# Designing a minibinder against the Gag-pol polyprotein of Sesamum

Target sequence (possibly one domain of the polyprotein): METNKFNGTNYHDWLRNLRILLDFKNQGYVLDKPLPETLPEGSSPEEHLTFEKWHEDNCKVRSIILASMTNEIQKQYDRLEDVPSIMLRMKDVYVVPDRHIRYAATKVFFETKMAEGSSVQIHGVKMLSLVEKLEDLKVGLNNDTYIDVILQSLPILRPIYC

Starting binder: DDDDEEEREKLVKKLLSILKRAFKETGASKNVQEAMMKSFIRKLKKPPLSPKGLIKIIIEFAAAYEKLLKAKEAKEAAKAQ

In silico complex, binder last:
Amino acid sequence: METNKFNGTNYHDWLRNLRILLDFKNQGYVLDKPLPETLPEGSSPEEHLTFEKWHEDNCKVRSIILASMTNEIQKQYDRLEDVPSIMLRMKDVYVVPDRHIRYAATKVFFETKMAEGSSVQIHGVKMLSLVEKLEDLKVGLNNDTYIDVILQSLPILRPIYC
Amino acid sequence: DDDDEEEREKLVKKLLSILKRAFKETGASKNVQEAMMKSFIRKLKKPPLSPKGLIKIIIEFAAAYEKLLKAKEAKEAAKAQ
Repeated sequence: METNKFNGTNYHDWLRNLRILLDFKNQGYVLDKPLPETLPEGSSPEEHLTFEKWHEDNCKVRSIILASMTNEIQKQYDRLEDVPSIMLRMKDVYVVPDRHIRYAATKVFFETKMAEGSSVQIHGVKMLSLVEKLEDLKVGLNNDTYIDVILQSLPILRPIYC
Repeated sequence: DDDDEEEREKLVKKLLSILKRAFKETGASKNVQEAMMKSFIRKLKKPPLSPKGLIKIIIEFAAAYEKLLKAKEAKEAAKAQ
């Protein structure tokens, strides 16, 4: 079995390979569903077996996940017993910042208006800088959107644009 | 490349409509309006129309429009004295 160690920079590739492995083992559901802590009163024998299998699968998947990490990263997660909690913590550390950065840059672009006392040229430089940032982040806005936002950011043009 | 050309033509038509209305509002002479329109039509027809190039053209237009509006307002203020 080829090693796919998570090293902090390869979350998406690591997760893809992990899902392939777990799906082959019929254990992929453990990544996505909260681990049940208790069975409802009056549960059937079949529900008891499913509950026990779920907890057994969680233990095995947890071991697979931890073993697939570098030793330094493994220590950050070895106190978490349920796989969904491990996955949530990893997403908070390694995934959410990239989406937040794109969202924040997009929000600034849409909300930026020409400052009182500024000039069109100064404002233009600012808007070009914001567009360059959106292009670098690969947000994917089209030219029609760029036109609309730039025109609405200029008070003297906003009434004519509509 | 057909879809790109159609999208480009749609963008140019939208911008030229806005430019035409804006220059009318300035009160500039017909000769000035025609010269400005001819200049911006030429710029908008040059390929490729990158996002940065498009924005530079829009800002240049907005600066020209602002200058013409300020000149109109200055003339009107001078007459009021």

All structures and binding outcomes here are predictions from modeled interfaces, not measurements.

## Step 1: A22M and I55V

Do A22M and I55V help or hurt predicted binding, compared with the starting template? They help, and this design becomes the template.

In the binder's helix 1, Ala22 only grazes the target's Ile160, whereas the longer Met22 rests against both Ile160 and Leu157. In helix 3, Val55 keeps isoleucine's contacts with the target's Leu128, Val131 and Ile150 despite being smaller. Added hydrophobic contact, an easier fit, or both could explain the gain.

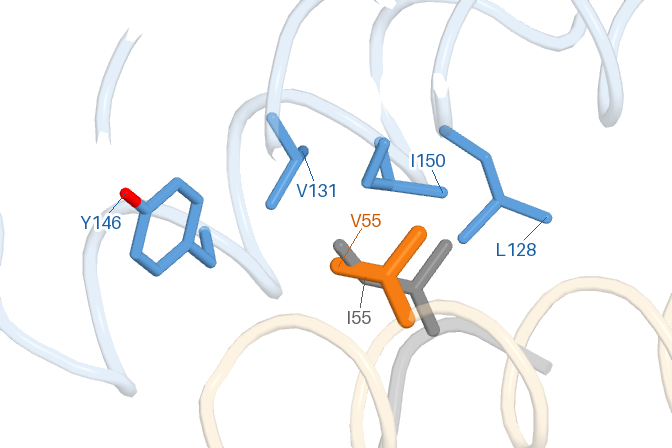
I55V beside the target's Leu128, Val131, Tyr146 and Ile150, with the old side chain gray, the new one orange and target residues blue. Each close-up shows one of several predicted models, with close polar atoms joined by dashes; the description keeps to bonds found in a majority of the models.

## Step 2: L15F and A63D

What do L15F and A63D do to predicted affinity? They lower it sharply, so the template stays.

The binder settles differently, and Phe15 in helix 1 meets the target's Leu151 where leucine met Ile147. In helix 3, Asp63 gives up alanine's contact with the target's Val120. The binder's Lys14 also loses its salt bridges. Either a bulky ring or a charge near a hydrophobic surface may be responsible.

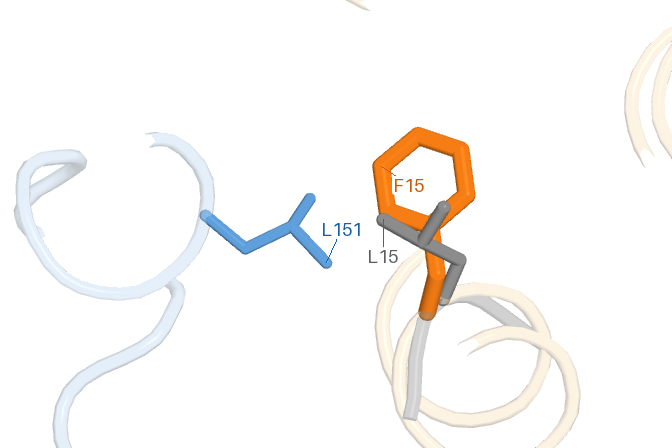
L15F near the target's Leu151, with the old binder laid onto the new pose.

## Step 3: I58S and E66Y

Are I58S and E66Y a predicted upgrade over the template? No, they are a large downgrade and are dropped.

Both sit in helix 3. Ile58 lies against the target's Ile147 and Ile150; Ser58 reaches Ile150 and Leu151 but leaves Ile147. Tyr66 keeps the target's Ile156 but loses glutamate's contact and backbone hydrogen bond with Val120. A small polar serine probably suits this hydrophobic patch poorly, though tyrosine may share the blame.

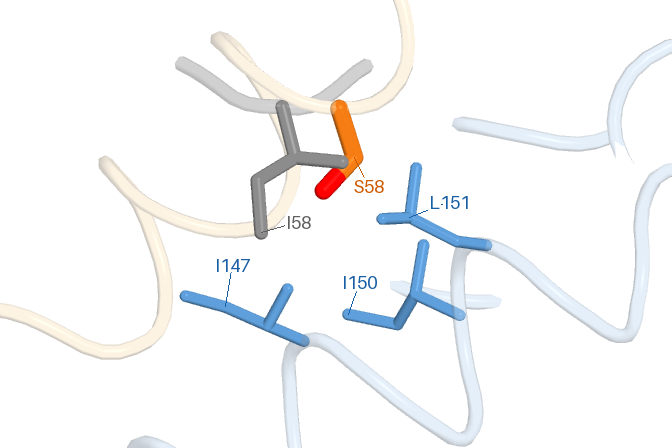
I58S with the target's Ile147, Ile150 and Leu151.

## Step 4: E25S and L49A

In the model, do E25S and L49A help or hurt? Neither, and the template is unchanged.

Shortening the binder's Glu25 in helix 1 leaves only a glancing contact with the target's Ile160. The binder's loop residue Leu49 hardly reaches the target's Asn143, and alanine makes no lasting contact. These side chains appear to contribute little.

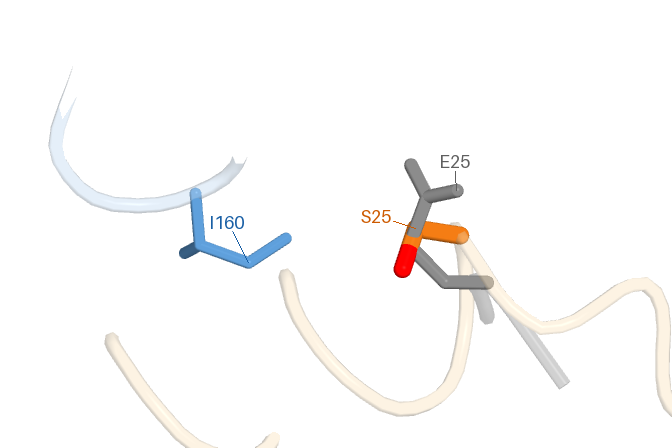
E25S beside the target's Ile160.

## Step 5: K10R and K14R

What happens to predicted affinity with K10R and K14R? It rises, and both mutations enter the template.

In helix 1, Lys10 has no stable partner, but Arg10 forms a salt bridge with the target's Asp144. Arg14 keeps lysine's bridges to the target's Asp144 and Asp148, adding a hydrogen bond to the Asp144 backbone and contact with Ile147. Arginine's long reach and broad charged group plausibly suit this acidic patch.

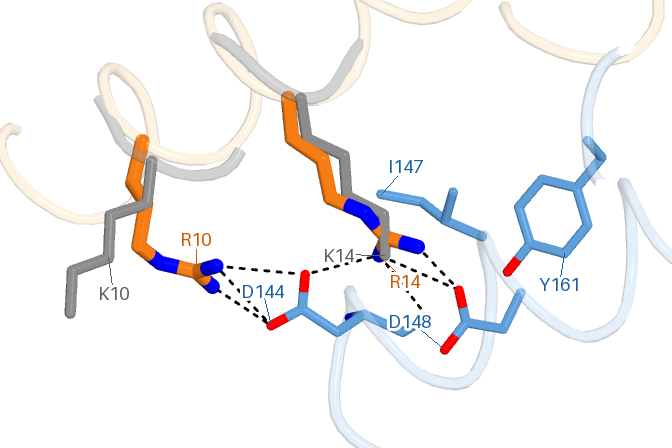
K14R and K10R with the target's Asp144, Ile147, Asp148 and Tyr161.

## Step 6: L11F and R14K

Is L11F with R14K an upgrade for predicted binding? No, it is a steep downgrade, and the template stands.

In helix 1, Phe11 trades leucine's contact with the target's Asn143 for Ile147. Lys14 bridges only to the target's Asp148, losing Asp144 and Ile147. The ring may disturb the neighboring charge pairs, but its effect cannot be separated from lysine's.

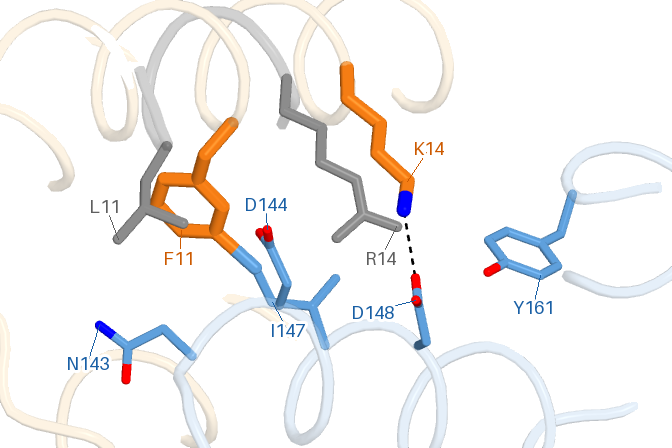
R14K and L11F with the target's Asn143, Asp144, Ile147 and Asp148.

## Step 7: R10F and A63L

Are R10F and A63L expected to help or hurt? Neither, so they are not kept.

The binder's Phe10 cannot form arginine's salt bridge and merely brushes the target's Asp144. Leu63 retains alanine's contact with the target's Val120 but not Gln121. Either the bridge is dispensable, or leucine and small packing changes along helix 3 offset its loss.

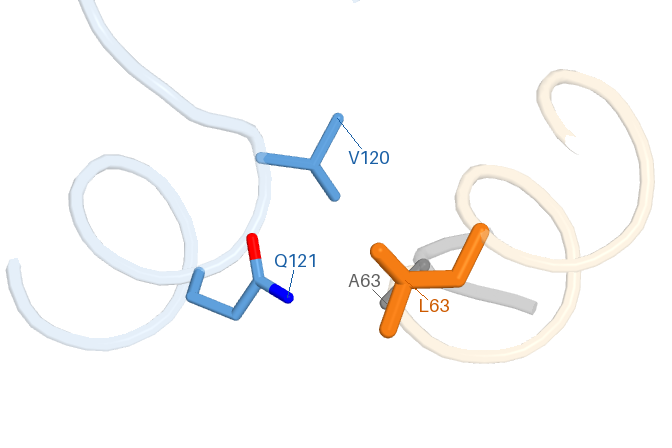
A63L beside the target's Val120 and Gln121.

## Step 8: R8E and V55I

What do R8E and V55I do to computed affinity? They lower it, and the template remains.

Position 8, in helix 1, has no lasting target contact with either charge. The binder's Ile55 keeps the target's Leu128, Val131 and Ile150 but lacks valine's contact with Tyr146. The extra carbon may fit less well, although glutamate could be disfavored at a distance by the target's acidic patch.

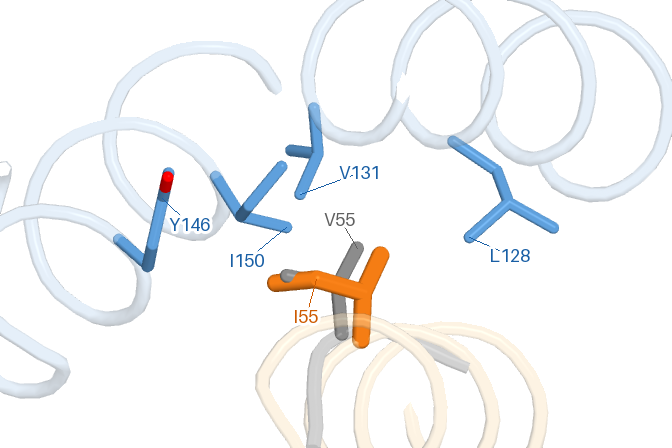
V55I with the target's Leu128, Val131, Tyr146 and Ile150.

## Step 9: G27N and E66L

Are G27N and E66L a predicted upgrade? Yes, and both are carried into the template.

Binder position 27 sits in a loop and stays clear of the target as either residue. Leu66 keeps the target's Ile156 while giving up glutamate's contact and hydrogen bond with Val120. Nearby, the binder's Ile59 gains Val120, and its Val55 exchanges Tyr146 for Met127. Removing a charge from hydrophobic surroundings may help, as may an effect of asparagine on the loop.

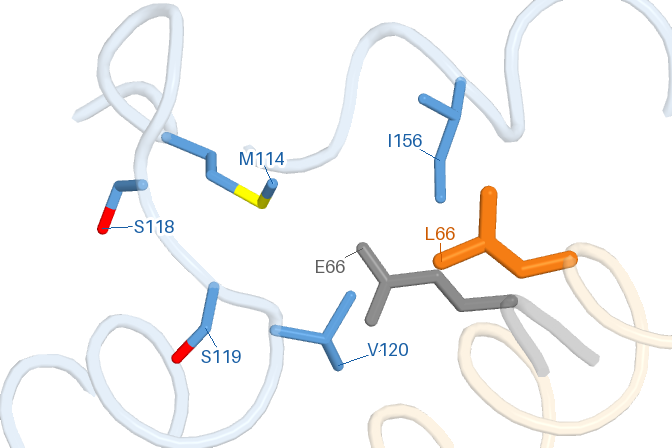
E66L with target residues including Met114, Val120 and Ile156.

## Step 10: E25I and V55N

Do E25I and V55N help or hurt modeled binding? They hurt greatly and are discarded.

The binder's Ile25 keeps the target's Ile160 but loses Pro159. Where Val55 nestles among the target's Met127, Leu128, Val131 and Ile150, Asn55 retains only Leu128. A polar amide in this hydrophobic pocket is the likelier cause, since serine at position 25 was tolerated.

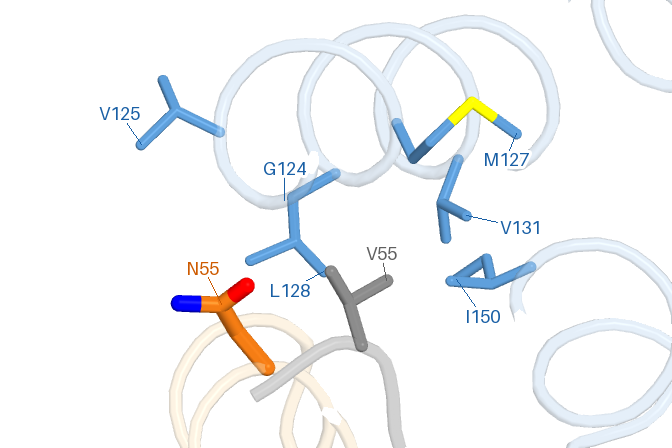
V55N with target residues including Met127, Leu128, Val131 and Ile150.

## Step 11: V12S and N31K

What do V12S and N31K do to predicted affinity? They leave it about unchanged, and the template stays.

Neither position 12 in helix 1 nor position 31 in helix 2 engages the target, before or after. A new hydrogen bond from the binder's Glu7 to the target's Asn143 brings no evident benefit.

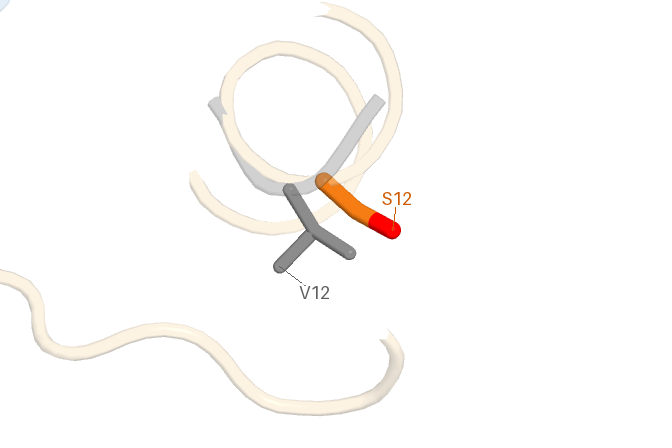
V12S, with no target residue close enough to draw.

## Step 12: V12S and K30P

Is V12S with K30P a predicted upgrade? No, it is a sideways move and is not adopted.

Binder positions 12 and 30 both stay off the interface. Proline can disrupt a helix, but this spot in helix 2 appears to tolerate it.

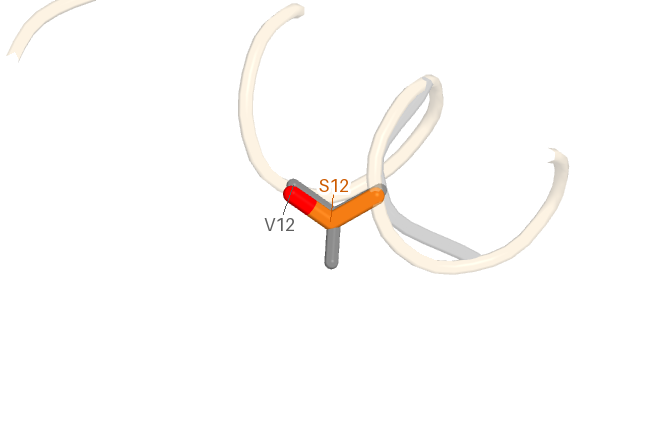
V12S, drawn without target residues because none lies near enough.

## Step 13: R14Q and A63L

Are R14Q and A63L predicted to help or hurt? Neither, so the template holds.

The binder's Gln14 loses arginine's salt bridges and hydrogen bond, only skimming the target's Asp144 and Ile147. Leu63 makes fuller contact with the target's Val120 than alanine does. Leucine may compensate, or the charge pairs may matter less than they appear to.

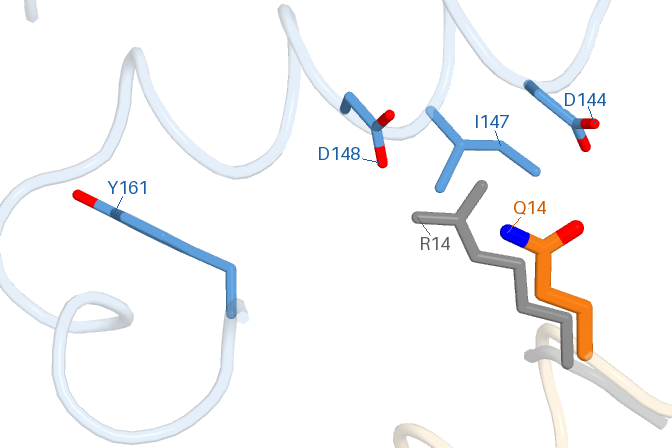
R14Q with the target's Asp144, Ile147, Asp148 and Tyr161.

## Step 14: R14K and L66Q

How does predicted affinity respond to R14K and L66Q? It falls, and neither mutation is kept.

The binder's Lys14 preserves the salt bridges and the contact with the target's Ile147, but not the hydrogen bond to the Asp144 backbone. Gln66 still meets the target's Ile156, now with a polar side chain. Because glutamine at position 14 also lacks that bond, the poorer hydrophobic match at 66 is a reasonable suspect.

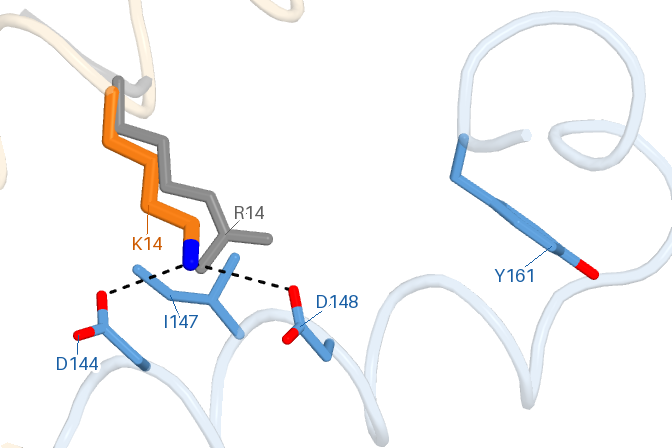
R14K beside the target's Asp144, Ile147 and Asp148.

## Step 15: R14K and M22A

Are R14K and M22A an upgrade in the model? No, they are a downgrade, and the template stays.

The binder's Lys14 keeps only the bridge to the target's Asp148. Ala22 scarcely reaches the target's Ile160, which methionine covers, and the binder's Tyr65 loses Ile156. The result fits a useful role for Met22, although every return to Lys14 has also come with weaker predicted binding.

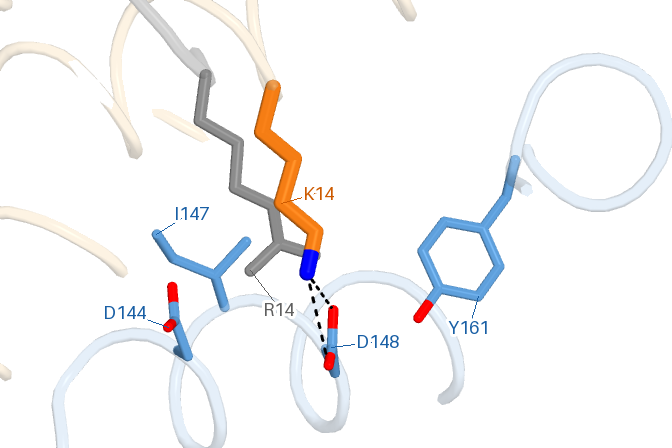
R14K with the target's Asp144, Ile147, Asp148 and Tyr161.

## Step 16: N27G and V55I

Do N27G and V55I help or hurt computed binding? They hurt a great deal and are dropped.

Loop position 27 still makes no lasting target contact, while the binder's Ile55 loses the target's Met127. The binder's Arg14 loses its hydrogen bond and Ile147 contact, and its Glu7 comes close to the target's like-charged Asp144. Isoleucine again accompanies a decline, suggesting a tight pocket, though a more flexible loop may contribute.

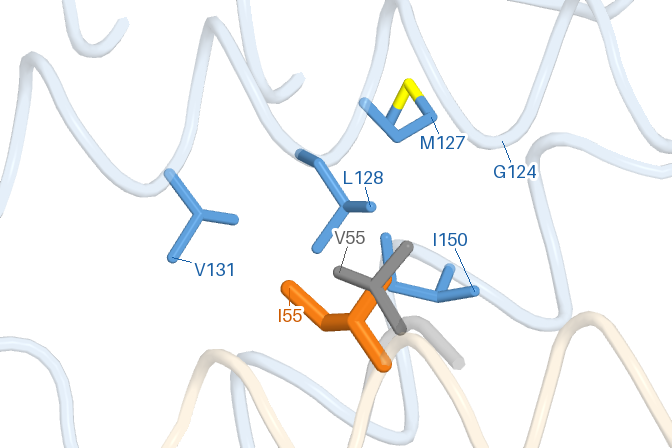
V55I with the target's Gly124, Met127, Leu128, Val131 and Ile150.

## Step 17: E25H and K52F

What do E25H and K52F do to expected affinity? They lower it, so the template is retained.

The binder's His25 keeps the target's Ile160 but loses Pro159. In helix 3, Phe52 adds the target's Glu132 to lysine's contact with Leu128. A nonpolar ring offers that glutamate no complementary charge, which may be part of the cost.

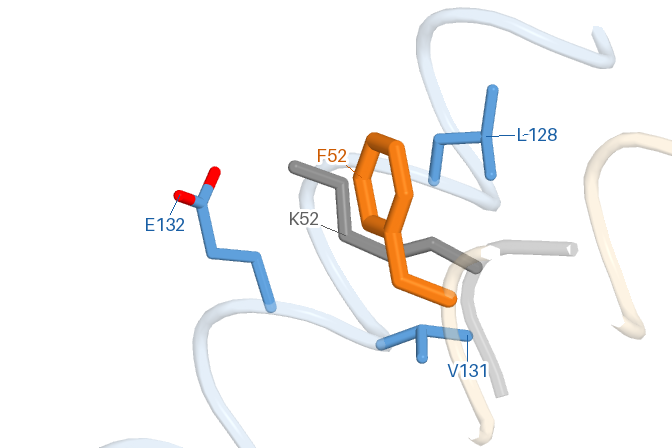
K52F with the target's Leu128, Val131 and Glu132.

## Step 18: I18P and P51R

Are I18P and P51R a predicted upgrade? No, they are a major downgrade, and the template stands.

Arg51 in helix 3 keeps proline's contacts with the target's Glu135 and Tyr146, adding a salt bridge to Glu135 and hydrogen bonds to Asn143 and the Leu141 backbone. Pro18 trades isoleucine's contact with the target's Leu151 for Tyr161. Proline probably distorts helix 1, which could outweigh the new bonds.

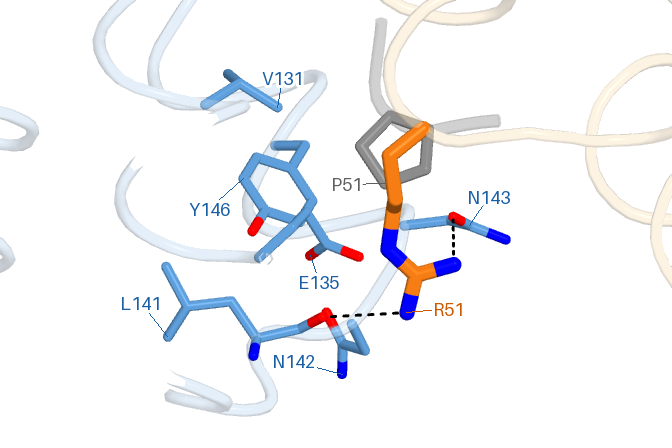
P51R with target residues including Glu135, Leu141, Asn143 and Tyr146.

## What this target wants

The best design is the template from step 9, carrying K10R, K14R, A22M, G27N, I55V and E66L. Its interface is modeled confidently, and it is predicted to bind far better than the start.

Final binder: DDDDEEERERLVKRLLSILKRMFKETNASKNVQEAMMKSFIRKLKKPPLSPKGLVKIIIEFAAAYLKLLKAKEAKEAAKAQ

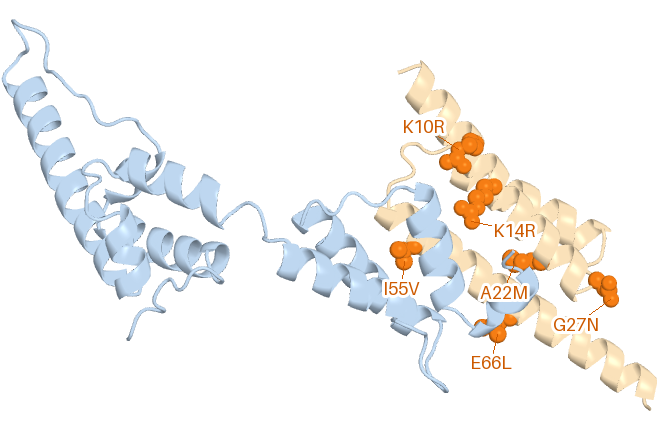
The final complex, with the target pale blue, the binder pale orange and side chains that differ from the start as orange spheres.

Mutations came in pairs, so individual preferences are inferences. The predictions favor a hydrophobic face on the binder's helix 3. Compact Val55 fits among the target's Met127, Leu128, Val131 and Ile150. The binder's Leu54 and Ile58 cover the target's Ile147, its Ile59 and Ala62 meet Val120 and Leu154, and its Tyr65 and Leu66 lie against Ile156.

On helix 1, they favor aliphatic residues at 11, 15 and 18, and methionine at 22 to reach the target's Ile160. Arginines at 10 and 14 suit the target's Asp144 and Asp148, though either can be replaced at little predicted cost when Leu63 is present. Asn27 is worth retaining, even though contacts do not explain its role.

The predictions disfavor designs with polar residues at binder positions 55, 58 or 66, isoleucine at 55, lysine at 14, aspartate at 63, aromatic rings at 11, 15, 52 or 66, or proline within helix 1. Changes tried at positions 12, 30, 31 and 49 make little predicted difference.